A single histidine sits among the helices of this binding site, along with exposed hydrophobic side chains and scattered charges. The target is an Hpt domain-containing protein from Ruficoccus, and the binder is a nanobody, numbered sequentially rather than by an antibody scheme.

Target: MSDQLIAQESALFSLSPELELLDQEQIDLLTEASESDPAFMREIVDTFRGESGSKLEQIATSAAAHDPSALRPGIHFIAGSAANTGLLRLSELCRRIEEQIDGGVFTAYDAVPALVRFEHDRALEAIERKIG

Starting nanobody: QVQLQESGGGLVQAGGSLRLSCAASGSRFILYSMGWYRQAPGKEREQVAGITILGKTNYADSVKGRFTISRDNDTVYLQMNSLKPEDTAVYYCAATLFGGFDEDDENFYWGQGTQVTVSS

Predicted structure:
Amino acid sequence: MSDQLIAQESALFSLSPELELLDQEQIDLLTEASESDPAFMREIVDTFRGESGSKLEQIATSAAAHDPSALRPGIHFIAGSAANTGLLRLSELCRRIEEQIDGGVFTAYDAVPALVRFEHDRALEAIERKIG
Amino acid sequence: QVQLQESGGGLVQAGGSLRLSCAASGSRFILYSMGWYRQAPGKEREQVAGITILGKTNYADSVKGRFTISRDNDTVYLQMNSLKPEDTAVYYCAATLFGGFDEDDENFYWGQGTQVTVSS
Repeated sequence: MSDQLIAQESALFSLSPELELLDQEQIDLLTEASESDPAFMREIVDTFRGESGSKLEQIATSAAAHDPSALRPGIHFIAGSAANTGLLRLSELCRRIEEQIDGGVFTAYDAVPALVRFEHDRALEAIERKIG
Repeated sequence: QVQLQESGGGLVQAGGSLRLSCAASGSRFILYSMGWYRQAPGKEREQVAGITILGKTNYADSVKGRFTISRDNDTVYLQMNSLKPEDTAVYYCAATLFGGFDEDDENFYWGQGTQVTVSS
């Protein structure tokens, strides 16, 4: 996906180019909550990867069908789970997509799968560097 | 398979107390947010209380100050004090991966429910 195309599609959802990839405060809370074992944070990231990968396939199919009722559950899952995992930019993208779907007249279907996958993949790359 | 089993329901007089428990099996529930919902006859199911993987709690306005949610690794509790006849409902335990409490979430798991009846 070219830089120009990413910027154009991000703008459809009012996603600031300057928004950070990671929510360090949330990551710090999760790390602290694991108490004495970093395995907790690893489990969160690994579970997110598995579950979100399944949702990306659902999102692609639903967006191709232009079916907002089928699209929303996958977007909603990633919005919430990304936020809880500390993946700030991905969560905000999905929340804004969800808001447009809920607004009743959604037409940006073609932009959703590629943009969500792009942000998902770089979010995972960023968190893996942070905890690995 | 995620499975949730409620217990602790029953008949109680107004002003009394009950403690509901929900045992979870089939998954590592430290990764799940847990909650209690209720449904009275002829009404929609409503959230009563929730607790996140980080232990943050939330409550419906109608139960604040009277109900307390808490959790162990695989068990969630609802302490219900100062019970009123309007608290009469079937109470459901619910769990969702990563703390979504939206009933439309396909990862949302439900128990079978336990009846709470508050007599006047």

All structures and outcomes here are computed predictions about the interface, not measurements. Each candidate is made from the baseline, the best design so far, and compared with it.

## Candidate 1: D105E

Might D105E weaken predicted binding?

Prediction: Not weaker, just about equivalent, so the baseline stays. In CDR3, D105 only grazes target H76 and F77, and the longer glutamate finds no steady partner. Binder D102 loses its salt bridge to target R72 without evident net cost.

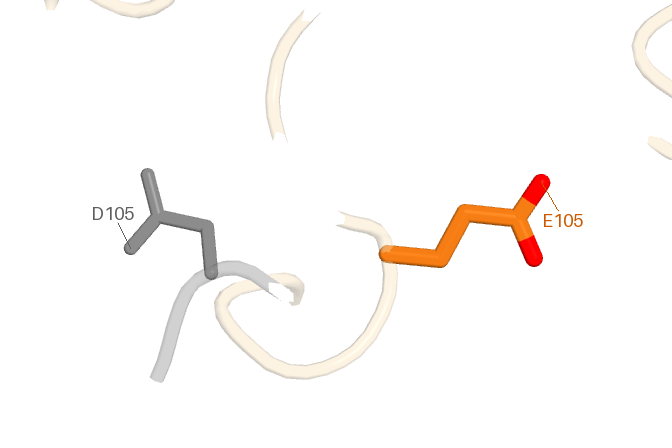
D105E, with the old binder laid onto the new pose: old side chain gray, new orange, and target residues blue, though none is close enough here. Only one of the repeated predictions is pictured each time, with dashes for its possible hydrogen bonds; a bond that most other predictions lack is treated as absent in the text.

## Candidate 2: I30R

Does I30R undermine what the baseline does well?

Prediction: No, it builds on it and is carried forward. In CDR1, arginine keeps isoleucine's contact with target F40 and adds salt bridges to target D37 and E43. Its long stem and positive tip seem to suit this aromatic and acidic patch, even though binder R28 gives up its own bridge to E43.

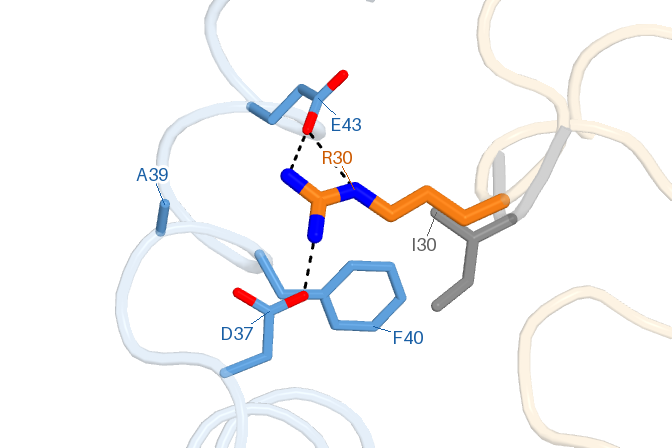
I30R beside target D37, A39, F40 and E43.

## Candidate 3: L54F+F98Y+N107H

Does L54F+F98Y+N107H make a weaker predicted binder?

Prediction: No, binding is about unchanged, and the baseline stays. In CDR2, F54 reaches target L29 and F40 as well as L30. In CDR3, Y98 adds hydrogen bonds to the backbone of target I44 and F48, while H107 turns a glancing contact with target E51 into a hydrogen bond. Binder E106 now lies near E51, and their repulsion may offset these gains.

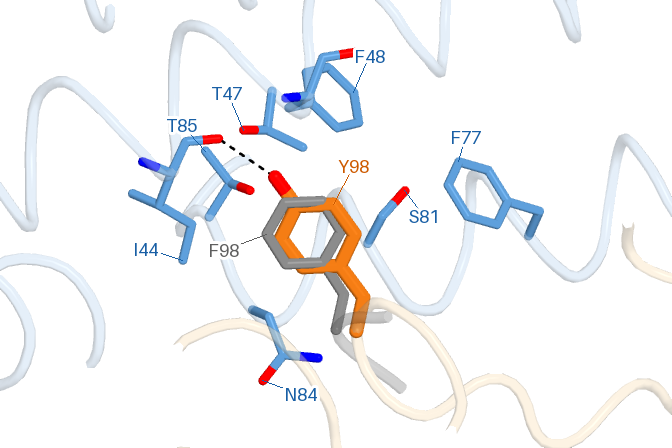
F98Y among target I44, T47, F48, F77, S81 and N84.

## Candidate 4: I53V+L97I+D102N

Is I53V+L97I+D102N bad news for predicted binding?

Prediction: Yes, very bad news, and it is dropped. In the baseline, L97 of CDR3 rests against target T47 and E51, while binder I53 and D102 only brush the surface. The candidate has no reliable pose, so its contacts cannot show which replacement does the harm.

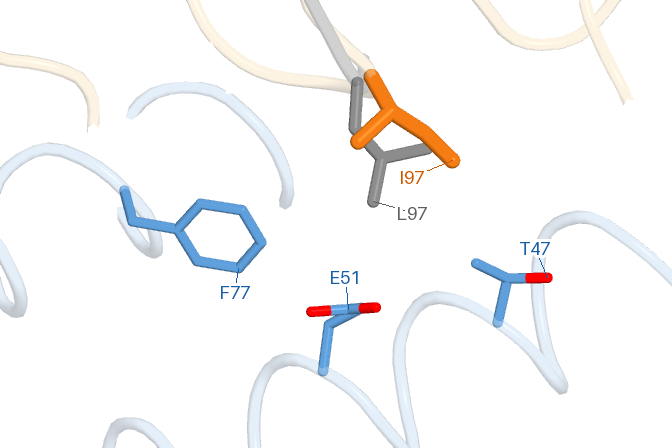
L97I with target T47, E51 and F77.

## Candidate 5: F98L

Might F98L weaken predicted binding?

Prediction: Not weaker; stronger, in fact, and it joins the baseline. Leucine keeps the ring's contacts with target T47, F48 and S81, and the backbone hydrogen bond to target N84 remains. It adds packing against target I44 and a backbone-to-backbone hydrogen bond with S81. The smaller side chain may let CDR3 settle closer.

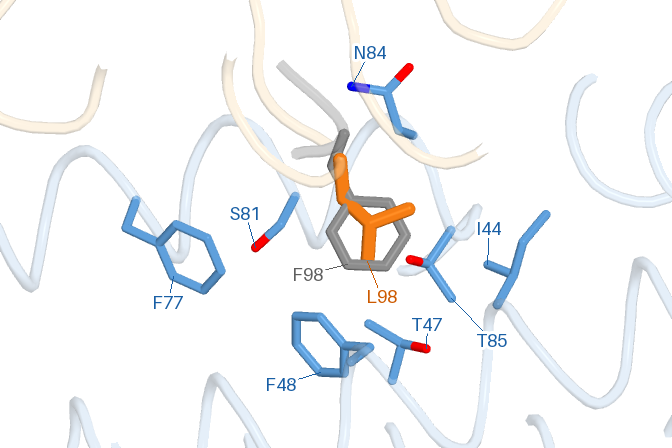
F98L among target I44, T47, F48, S81 and N84.

## Candidate 6: R28E

Does R28E undermine the baseline's modelled fit?

Prediction: No, it keeps pace, but is not adopted. R28 in CDR1 hydrogen-bonds to target T47, whereas glutamate makes no lasting contact. Tolerance of a charge reversal suggests that this position contributes little here.

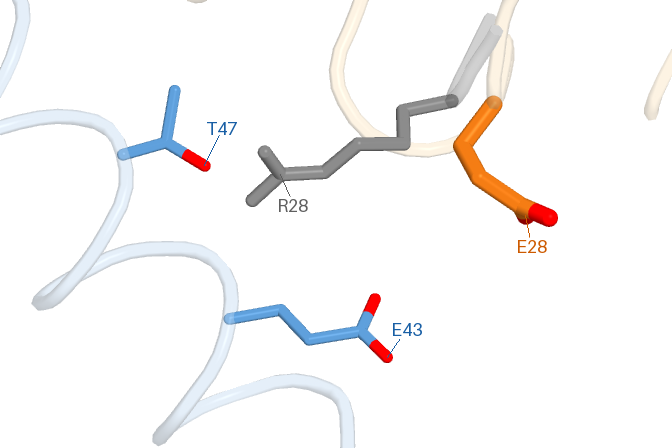
R28E near target E43 and T47.

## Candidate 7: T96I+G100D

Does T96I+G100D make a weaker predicted binder?

Prediction: No, a stronger one, and both CDR3 replacements are kept. Position 96 has no steady target contact before or after, and D100, like the glycine, only skims target N84. Binder D102 gains a hydrogen bond to target H76. A change in loop shape could be responsible, but neither replacement can be credited alone.

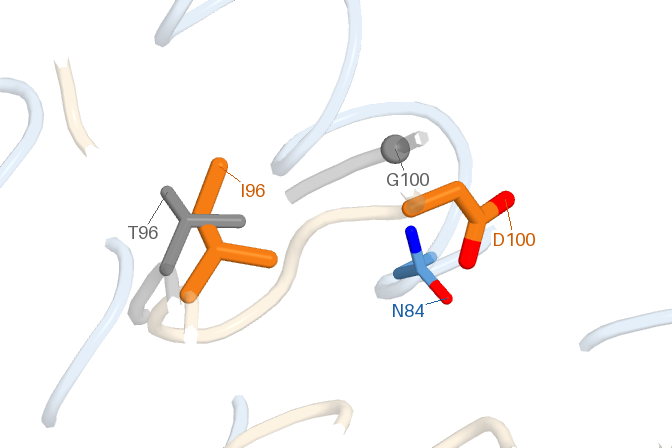
G100D and T96I with target N84.

## Candidate 8: L31V

Is L31V bad news for predicted binding?

Prediction: No, neither good nor bad, and the baseline stays. The shorter CDR1 side chain still meets target E43 but trades F40 and T47 for I44. Elsewhere, gains and losses appear to cancel: binder I53 and E103 pick up packing, while binder R30 loses its bridge to target E43 and binder D102 its bond to target H76.

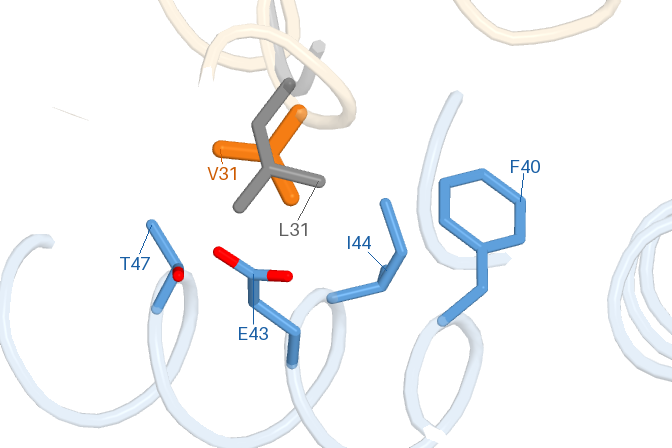
L31V beside target F40, E43, I44 and T47.

## Candidate 9: L31V+L54I+L98R

Might L31V+L54I+L98R weaken predicted binding?

Prediction: Not weaker but stronger, and all three enter the baseline. V31 adds target I44 to leucine's contacts, and position 54 moves from target L29 and L30 to A33. R98 leaves the patch around target I44 and F48 to lie against target G80 and hydrogen-bond to the backbone of H76. Glycine's lack of a side chain plausibly gives arginine room.

Binder Y32 also gains packing against target T47 and E51 and a hydrogen bond to the latter, while binder R28 and D102 lose hydrogen bonds. L31V alone changes little, so the gain probably involves the other replacements.

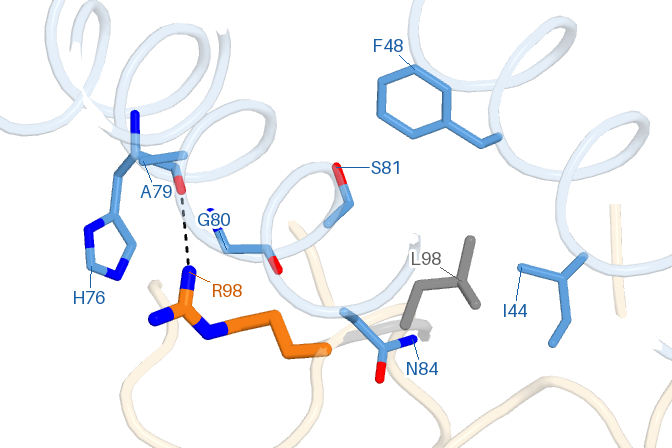
L98R with target I44, F48, H76, G80, S81 and N84.

## Candidate 10: L97M

Does L97M undermine what the baseline does well?

Prediction: No, it keeps pace, and leucine stays. Methionine retains target T47, F48 and S81, exchanging E51 and F77 for I44. A flexible hydrophobic chain of similar size seems to fill this space about equally well.

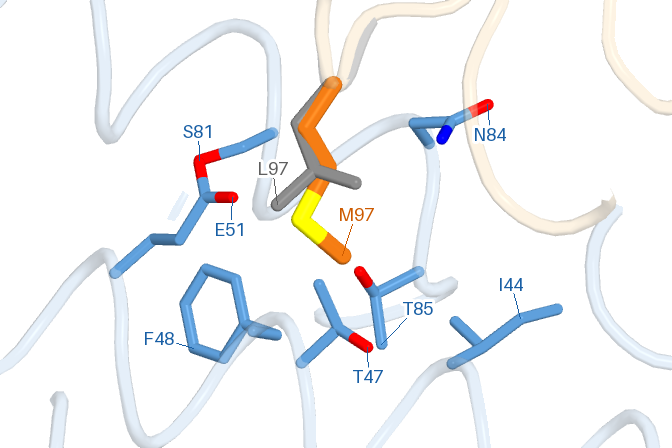
L97M among target I44, T47, F48, E51 and S81.

## Candidate 11: R30I+R98L+N107D

Does R30I+R98L+N107D make a weaker predicted binder?

Prediction: Yes, weaker, so the baseline stands. I30 cannot form the salt bridges to target D37 and E43, and L98 abandons target H76 for the I44 and F48 patch. D107 loses asparagine's hydrogen bonds to target K55 and the P73 backbone; aspartate lacks the amide that can donate to a backbone carbonyl. The pose also shifts, and the blame cannot be divided.

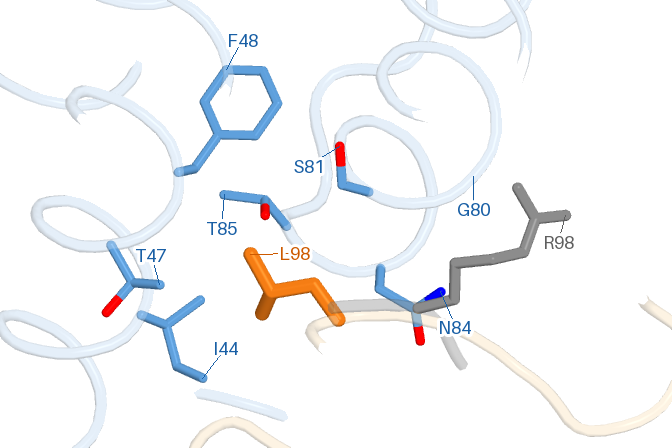
R98L among target I44, T47, F48, G80, S81 and N84.

## Candidate 12: R98I

Is R98I bad news for predicted binding?

Prediction: Yes, very bad news, and arginine stays. Isoleucine contacts target I44, F48 and N84 in place of H76 and G80. Binder Y32 loses its packing against target T47 and E51, and binder L97 loses target S81. This branched side chain may unsettle its neighbors as well as forfeiting arginine's hydrogen bond.

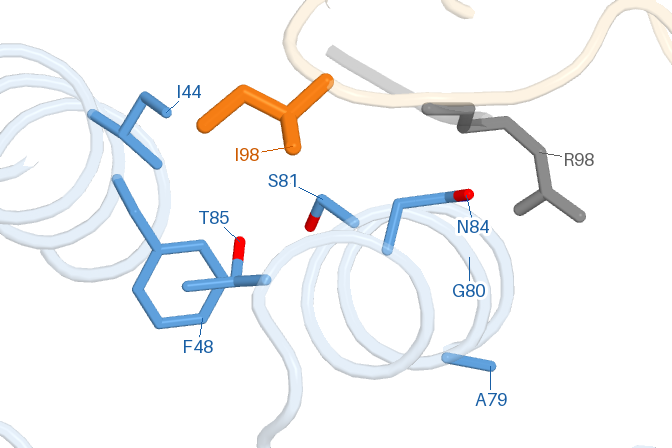
R98I near target I44, F48, G80, S81 and N84.

## Candidate 13: Y32F

Might Y32F weaken predicted binding?

Prediction: Not weaker, roughly equivalent, and tyrosine stays. Without its hydroxyl, this CDR1 ring still leans on target T47 but loses both its hydrogen bond and its packing with target E51. Those contacts appear dispensable.

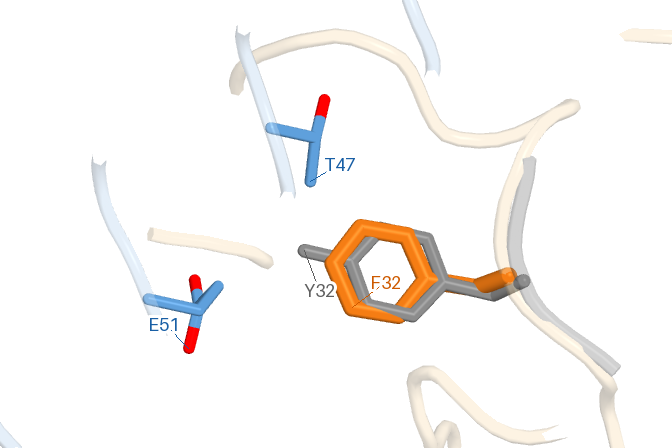
Y32F beside target T47 and E51.

## Candidate 14: I53Y+L97H+N107Y

Does I53Y+L97H+N107Y undermine the baseline's modelled fit?

Prediction: Yes, severely, and it is dropped. In the baseline, I53 touches target L30 and F40, L97 nestles against target F48 and F77, and N107 bonds to target K55 and P73. Rings may fit poorly in these places, but no dependable pose emerges to confirm this.

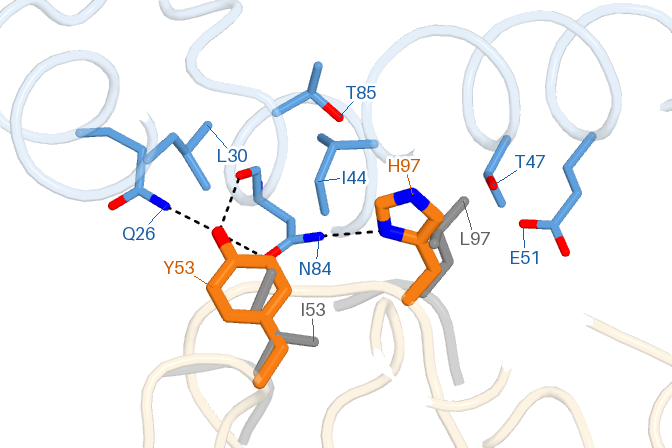
L97H and I53Y with target L30, I44, T47, E51 and N84.

## Candidate 15: Y32E+L97Y

Does Y32E+L97Y make a weaker predicted binder?

Prediction: Yes, far weaker, and the baseline stands. Both original residues contact target T47 and E51. Glutamate could repel E51, and tyrosine could crowd leucine's space. The candidate cannot be placed with confidence, so both ideas remain conjecture.

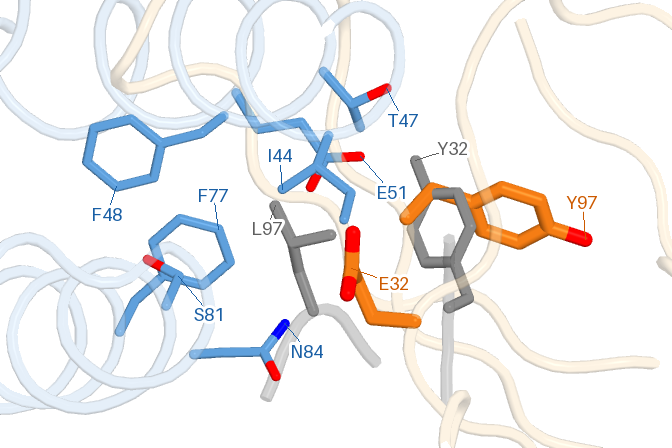
L97Y and Y32E, laid onto the earlier design's pose, with target T47, F48, E51 and F77.

## Candidate 16: I54M

Is I54M bad news for predicted binding?

Prediction: Yes, it is bad news, and isoleucine stays. Methionine touches target L29 and L30 instead of A33, and binder D102 swaps its backbone hydrogen bond to target H76 for another bond to that residue. Compact isoleucine may suit this pose better, though the contacts do not clearly explain the loss.

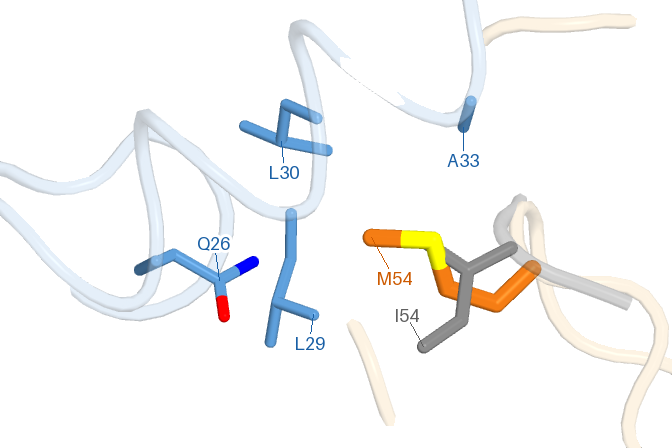
I54M near target Q26, L29, L30 and A33.

## What the target wants

The best design is candidate 9, predicted to be far better than the start. It carries I30R+L31V+L54I+T96I+F98R+G100D.

Final nanobody: QVQLQESGGGLVQAGGSLRLSCAASGSRFRVYSMGWYRQAPGKEREQVAGITIIGKTNYADSVKGRFTISRDNDTVYLQMNSLKPEDTAVYYCAAILRGDFDEDDENFYWGQGTQVTVSS

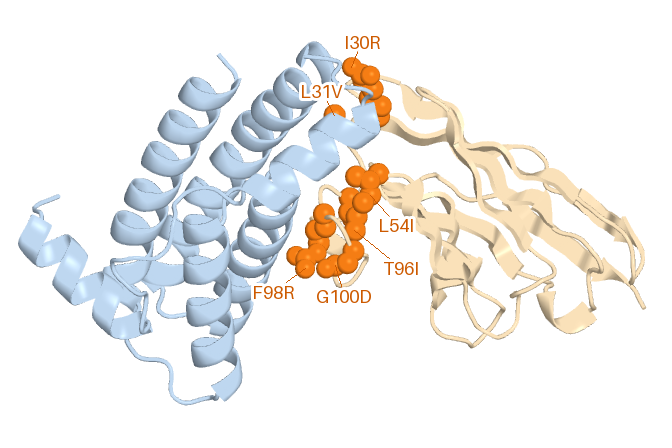
The final complex, with the target pale blue, the binder pale orange, and side chains that differ from the start as orange spheres.

The predictions favor a hydrophobic center with polar contacts around it. At the center, binder position 97 takes leucine or methionine against target T47, F48 and S81. Binder V31 and I53 cover target F40, either tyrosine or phenylalanine at binder position 32 meets target T47, and isoleucine is preferred to methionine at binder position 54.

Around that center, the predictions favor binder R30 for target D37 and E43, and binder R98 for target G80 and the H76 backbone. Binder N107 supplies further hydrogen bonds, and T96I+G100D helps as a pair. Binder positions 28 and 105 tolerate the replacements tried.

The clearest single replacement to avoid is R98I. Combinations that put isoleucine, histidine or tyrosine at binder position 97 also fare very badly in the predictions, although none isolates that position as the cause.